# Editing a nanobody against a Salinimicrobium lipocalin-like protein

A surface that mixes oily side chains with acidic ones poses two problems: a binder must shield the nonpolar groups from water while leaving the charges solvated or paired. Such a site, formed from loops and strands, lies on this target, a lipocalin-like domain-containing protein from Salinimicrobium.

Target sequence: MKKYLLLLAAFGLFLFSSCSEDDDGGETENSIVATWQLTAVNPTIPGWDLSACDENPEITFSTNGSADWTLYDSENNCAAVSSTGDWVKNSDGTYTITIPDVGEFDGTVNFSGANKFTFNTSVQTFPVVLTFEK

Starting nanobody: QVQLQESGGGLVQAGGSLRLSCAASGTILSEYLSGWYRQAPGKEREFVAAIDTGGDTNYADSVKGRFTISRDNAKNTVYLQMNSLKPEDTAVYYCAVLIRERGKLRFTAYWGQGTQVTVSS

Backbone model:
Amino acid sequence: MKKYLLLLAAFGLFLFSSCSEDDDGGETENSIVATWQLTAVNPTIPGWDLSACDENPEITFSTNGSADWTLYDSENNCAAVSSTGDWVKNSDGTYTITIPDVGEFDGTVNFSGANKFTFNTSVQTFPVVLTFEK
Amino acid sequence: QVQLQESGGGLVQAGGSLRLSCAASGTILSEYLSGWYRQAPGKEREFVAAIDTGGDTNYADSVKGRFTISRDNAKNTVYLQMNSLKPEDTAVYYCAVLIRERGKLRFTAYWGQGTQVTVSS
Repeated sequence: MKKYLLLLAAFGLFLFSSCSEDDDGGETENSIVATWQLTAVNPTIPGWDLSACDENPEITFSTNGSADWTLYDSENNCAAVSSTGDWVKNSDGTYTITIPDVGEFDGTVNFSGANKFTFNTSVQTFPVVLTFEK
Repeated sequence: QVQLQESGGGLVQAGGSLRLSCAASGTILSEYLSGWYRQAPGKEREFVAAIDTGGDTNYADSVKGRFTISRDNAKNTVYLQMNSLKPEDTAVYYCAVLIRERGKLRFTAYWGQGTQVTVSS
């Protein structure tokens, strides 16, 4: 069932990306391969309220396709939960990030310099924008 | 148990207006992200509008400026005001709410049964 919902999210992402412009500079290449903190979730989703815990979730994307994440569960006394998921850059330029026990997220990555990107994705078909910073 | 009941659909001429309602029981809508989706015959269900706990709204590009989502917390009801309707808006409209299951990291979407909107040219 989650896979069908993520596919619906991919249709929803089509509706979000209408204003993107590609940079034709060629050589300037930003990469998600790094360790990033999740600094914003828009819209606000109960259970992912970043203000409820002292520490922000963190994710490390590796060249081998692994995505190592830690989050702090505001509905369980900010207990740390860590696991290893997967990521891939698809042929159409979108990204798929799979985090066990959380979900599979398809979306568009948009960099704001080398140290910040947004990920326009969905949660159970609801459009969500995540902001990551290093 | 979470139940969502849509109402307010019907047949309307192009350029007309309708207001859909989604009454909820078994949950408090103001505590979650909720929204409207639609499915035209032979098409996948698509996002229309969402409203978050703070009342901030988000819309699909195809409906921006014509549709307005709102919530009445006292009635535990979410609305979709649809103005300047087009034949392309013809679909079954579904209400949904996004809830994080207790003890889980995953979210679950709960859906209503749908209400038919038909826009004639």

The structures and every change in binding are computed, and no measurement has confirmed them. Residues are numbered sequentially along each chain, without an antibody numbering scheme. Each design edits the binder and is compared with the incumbent, the best design so far.

## Design 1: Arg100→Asp

Following Arg100→Asp in CDR3, the complex is predicted to be much less stable. Arginine forms a salt bridge with target Asp73, rests against Glu75 and hydrogen-bonds to the Gly47 backbone. Aspartate keeps only the backbone bond and brings a negative charge toward two acids, a likely source of repulsion. The starting nanobody remains the incumbent.

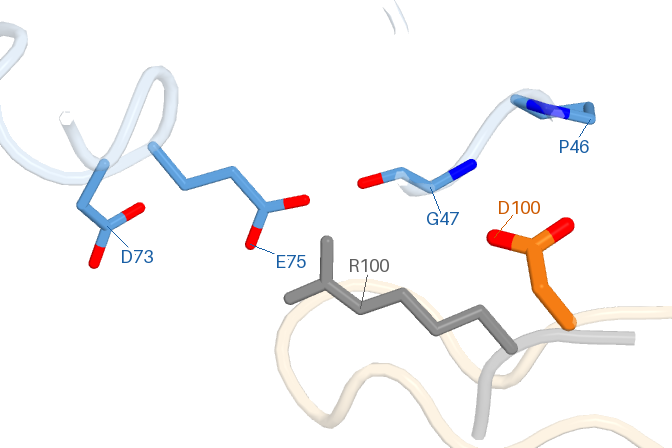
Arg100→Asp near target Gly47, Asp73 and Glu75, with the old side chain gray, the new one orange and target residues blue. In every panel, a dashed line is a polar contact in that particular model; the text goes by what most predictions agree on, which may be fewer bonds.

## Design 2: Arg100→Gln

When Arg100→Gln is introduced, predicted binding is greatly weakened. Glutamine also keeps the bond to target Gly47 and loses Asp73 and Glu75. Since it is neutral, repulsion cannot explain both results, and the missing salt bridge is the likelier common cause. Arg100 stays.

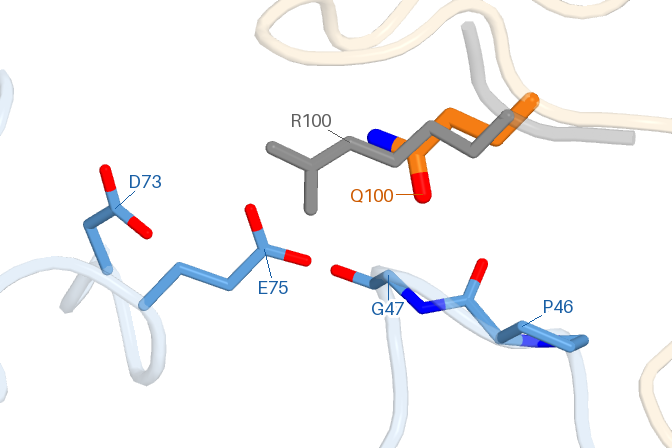
Arg100→Gln with target Pro46, Gly47, Asp73 and Glu75.

## Design 3: Leu33→Tyr/Arg106→Leu

The Leu33→Tyr/Arg106→Leu variant shows reduced predicted binding. In CDR1, Leu33 lies against target Pro43 and Phe126, whereas tyrosine meets Thr44 instead. In CDR3, Leu106 keeps target Val102 but trades Asp101 for Gln124. The binder's framework Tyr37 also loses its hydrogen bond to the target Phe126 backbone. Poorer packing around that ring may matter, but the edits cannot be judged separately, and neither is kept.

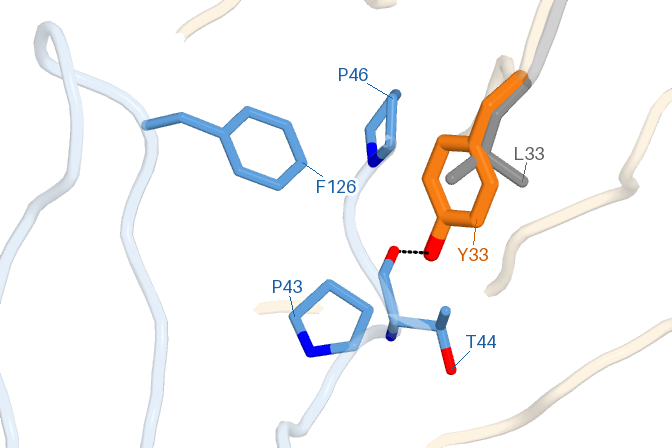
Leu33→Tyr with target Pro43, Thr44 and Phe126, the old binder laid onto the new pose.

## Design 4: Gly54→Leu/Ala109→Val

With Gly54→Leu/Ala109→Val, predicted affinity improves. In CDR2, Gly54 has no lasting target contact, while leucine just reaches target Thr44. In CDR3, valine settles against target Gln124, which alanine only grazes. Both add nonpolar surface where little contact existed, though either could account for the gain. This design becomes the incumbent.

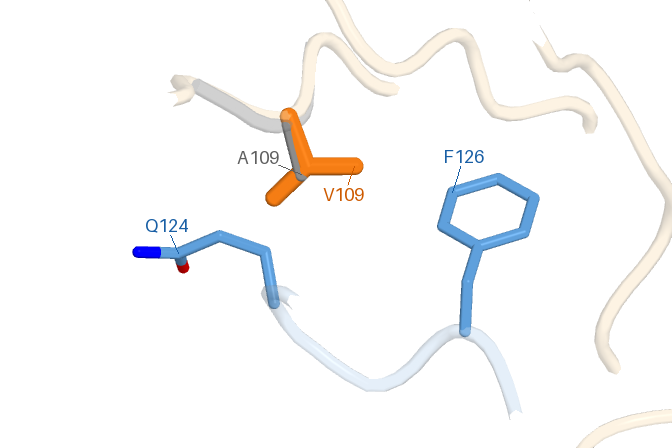
Ala109→Val with target Gln124 and Phe126.

## Design 5: Leu54→Phe/Phe107→Ile

After Leu54→Phe/Phe107→Ile, the modelled complex is less stable. Phe54 makes fuller contact with target Thr44. In CDR3, Ile107 keeps target Ile45 and Val123 and leans on Gln124, but no longer reaches Trp48. Binder Thr53 also leaves target Pro46, although Arg100 picks it up. Losing the aromatic pairing with Trp48 is a plausible but unisolated cost. Both edits are dropped.

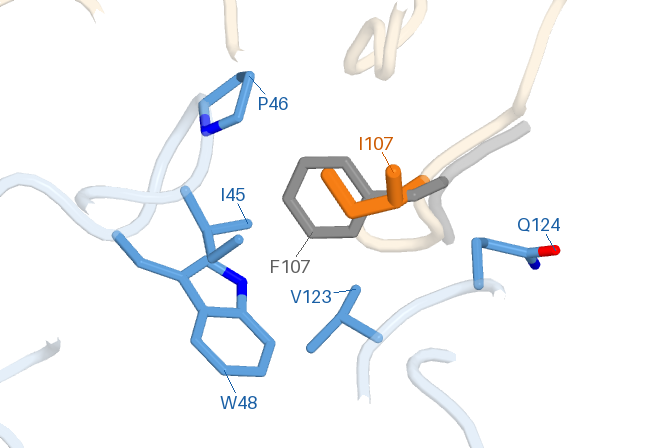
Phe107→Ile with target Ile45, Trp48, Val123 and Gln124.

## Design 6: Gly35→Leu/Arg100→Trp

Introducing Gly35→Leu/Arg100→Trp sharply weakens predicted binding. Leucine presses on target Phe126, which Gly35 in CDR1 only brushes. Tryptophan lies against target Gly47, Trp48 and Val102, giving up the incumbent's salt bridges to Asp73 and Glu75. The pose shifts, and binder Tyr37 exchanges its hydrogen bonds to target Thr125 for one to the Gln124 backbone. Crowding and lost charge pairing could both contribute. The incumbent stands.

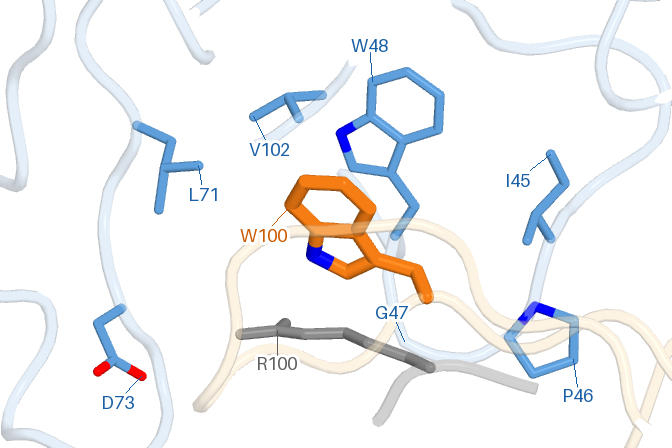
Arg100→Trp with target Gly47, Trp48, Asp73 and Val102.

## Design 7: Gly35→Phe/Asn58→Met

The Gly35→Phe/Asn58→Met variant is predicted to bind far more weakly. In the incumbent, Gly35 sits lightly against target Phe126 and Asn58, in CDR2, makes no consistent contact. The variant cannot be placed reliably on the target, so its contacts offer no explanation. A ring at position 35 may not fit, but that is conjecture. Neither edit is retained.

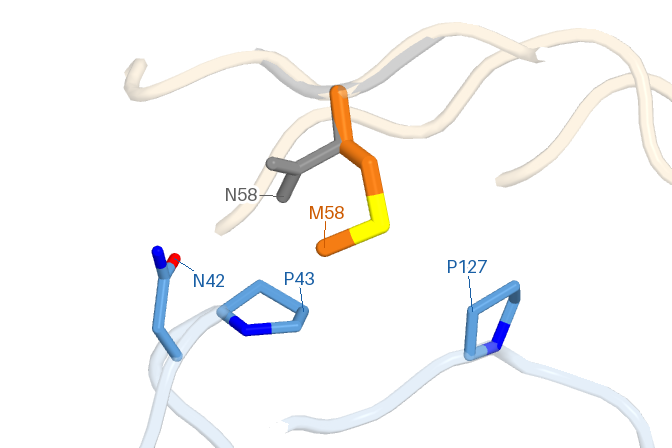
Asn58→Met with target Asn42, Pro43 and Pro127, the variant laid onto the earlier design's pose.

## Design 8: Leu33→His

With Leu33→His, expected affinity falls steeply. Histidine touches the same target residues as leucine, Pro43 and Phe126, so the contacts alone do not explain the drop. A flat, partly polar ring may suit this oily spot less than a branched hydrocarbon does, which would also fit the tyrosine variant. Leu33 stays.

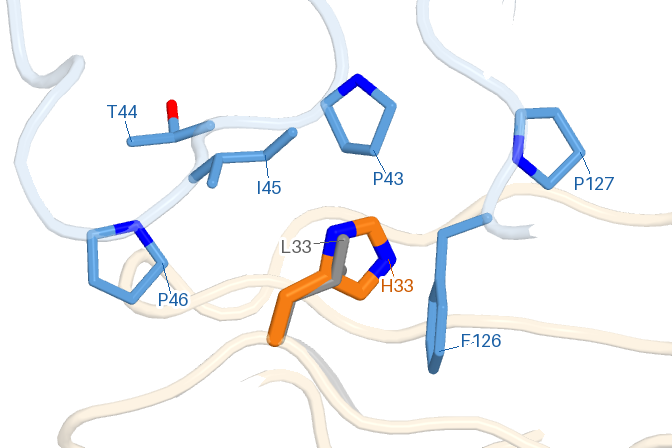
Leu33→His with target Pro43, Thr44, Phe126 and neighbors.

## Design 9: Leu98→Gly

Following Leu98→Gly in CDR3, the computed complex is much less stable. Leucine spans target Val123, Gln124 and Phe126. Glycine retains only a faint touch on Phe126, and binder Ala50 loses contact with that ring too. Removing the side chain probably leaves a cavity and may loosen the loop. The edit is discarded.

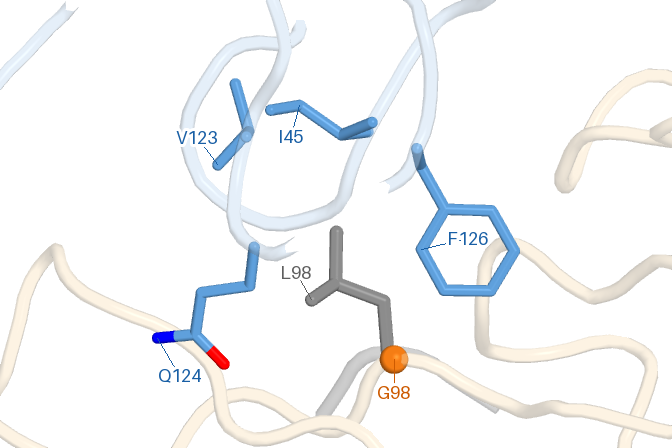
Leu98→Gly with target Ile45, Val123, Gln124 and Phe126.

## Design 10: Tyr32→Trp

When Tyr32→Trp is introduced into CDR1, predicted binding improves. Both rings rest on target Pro46, and binder Phe107 now reaches that proline as well. Proline stacks well against aromatic faces, so the broader indole may cover it more fully. This design becomes the incumbent.

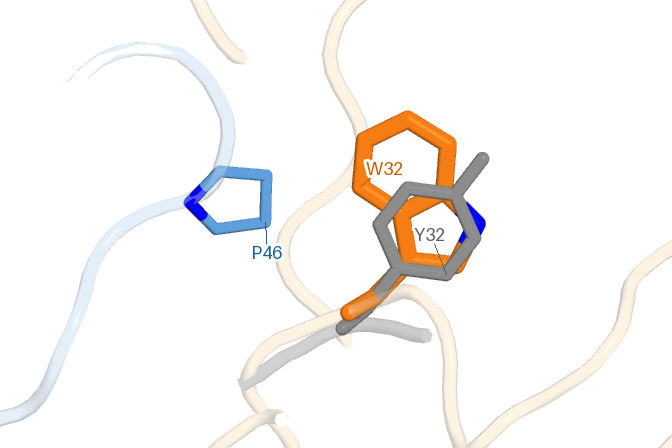
Tyr32→Trp with target Pro46.

## Design 11: Arg106→Trp

The Arg106→Trp variant shows reduced predicted binding. Arginine now only skims target Asp101 and Val102. Tryptophan sits more firmly on Val102, but binder Phe107 loses target Pro46, suggesting that the bulky ring disturbs its neighbor. Arg106 stays.

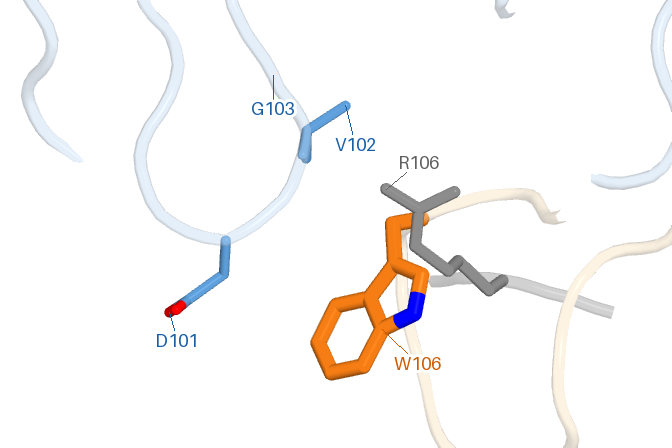
Arg106→Trp with target Asp101, Val102 and Gly103.

## Design 12: Arg106→Tyr

With Arg106→Tyr, predicted affinity is about the same. Tyrosine also replaces arginine's light contacts with packing on target Val102, this time without costing Phe107 its contact. Position 106 thus seems not to need a charge, and extra contact with Val102 brings no evident reward. The incumbent is unchanged.

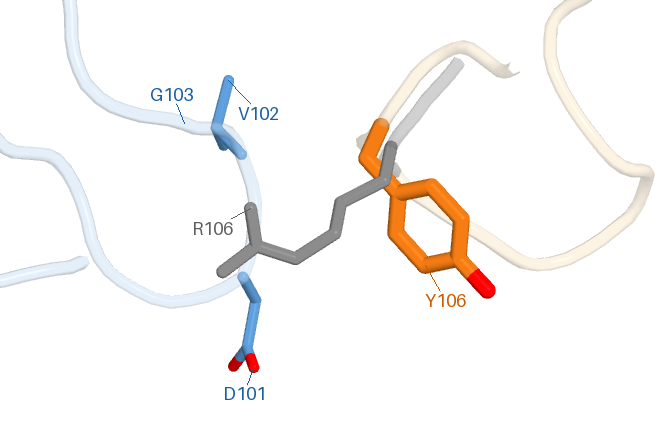
Arg106→Tyr with target Asp101, Val102 and Gly103.

## Design 13: Gly35→Ile

After Gly35→Ile, the complex is predicted to be far less stable. Isoleucine bears on target Phe126 where glycine leaves room. Binder Tyr37 loses its packing and hydrogen bonds with target Thr125 and bonds to the Gln124 backbone, much as in the leucine variant. This lone edit suggests that bulk at 35 pushes the target loop out of place, consistent with all three replacements. Gly35 stays.

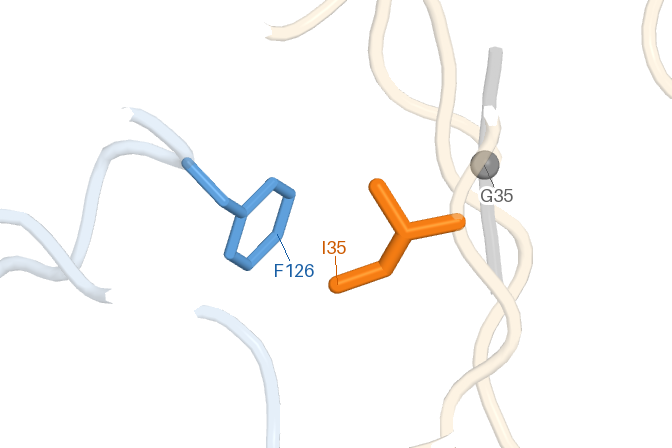
Gly35→Ile with target Phe126.

## Design 14: Thr53→Ser

Introducing Thr53→Ser into CDR2 improves predicted binding. Threonine lies against target Pro46, while serine merely grazes Thr44. Binder Leu98 and Arg100 now meet Pro46 and Trp32 reaches target Glu75, although Phe107 loses a backbone hydrogen bond to target Gln124. Removing a methyl group may let the surrounding residues settle closer. This design becomes the incumbent.

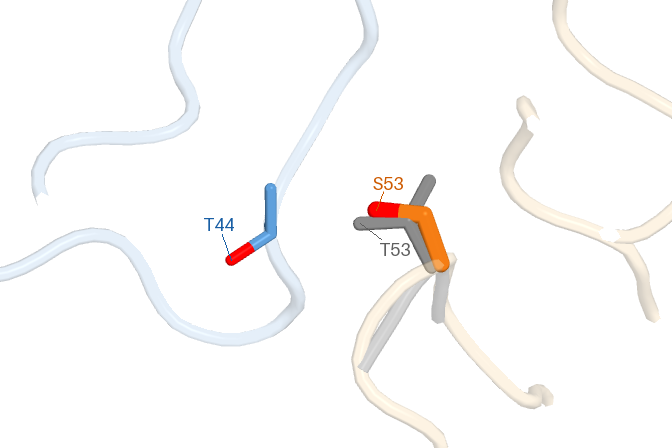
Thr53→Ser with target Thr44, the old binder laid onto the new pose.

## Design 15: Asp52→Asn

The Asp52→Asn variant shows greatly reduced predicted binding. Like aspartate, asparagine at this CDR2 position touches target Pro43 and hydrogen-bonds to the Thr44 backbone, but it no longer packs against Thr44. Binder Trp32, Asn58 and Leu98 lose contacts with target Glu75, Asn42 and Pro46, respectively, while Arg106 and Phe107 gain contacts. The charged carboxylate may be the better hydrogen-bond acceptor, though the contacts only partly explain so large a loss. Asp52 stays.

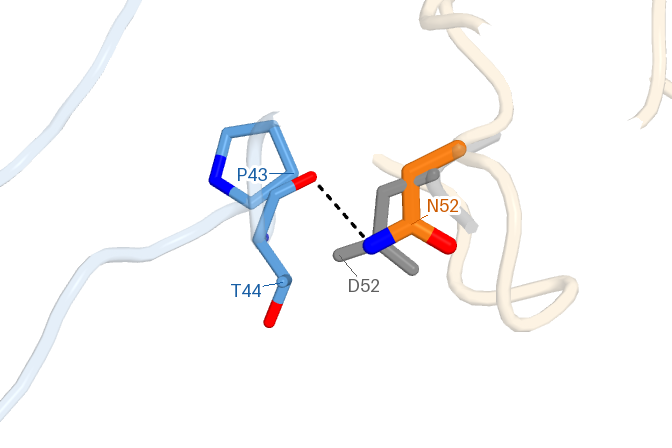
Asp52→Asn with target Pro43 and Thr44.

## The resulting nanobody

Design 14 is the best overall, carrying Tyr32→Trp/Thr53→Ser/Gly54→Leu/Ala109→Val. Its interface is modelled with confidence, and it is predicted to bind far better than the starting nanobody.

Final sequence: QVQLQESGGGLVQAGGSLRLSCAASGTILSEWLSGWYRQAPGKEREFVAAIDSLGDTNYADSVKGRFTISRDNAKNTVYLQMNSLKPEDTAVYYCAVLIRERGKLRFTVYWGQGTQVTVSS

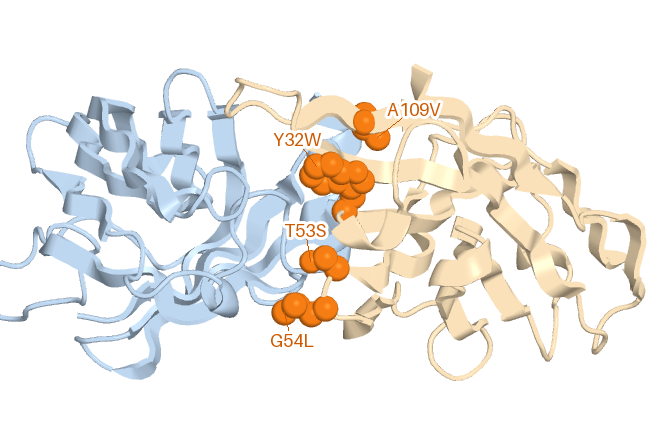
The final complex, with the target pale blue, the binder pale orange and side chains that differ from the start as orange spheres.

## What this target wants from a binder

The predictions favor a close nonpolar fit around target Phe126, with aliphatic side chains at binder positions 33 and 98 and glycine at 35. Binder Tyr37, never edited, hydrogen-bonds to the same target loop. They also favor arginine at 100 facing target Asp73, and aspartate at 52 against the target Thr44 backbone.

Around target Pro46, the preference is for a broad aromatic ring at binder position 32 and a small serine at 53. Phe107 reaching target Trp48, and the Leu54/Val109 pair, are supported only by combined edits. Binder position 106 tolerates tyrosine, and binder Glu31, close to the like-charged target Glu75, remains untested.

The predictions argue against bulk at binder position 35, polar rings at 33, an empty space at 98, tryptophan at 106, and removing the charge at 52 or 100.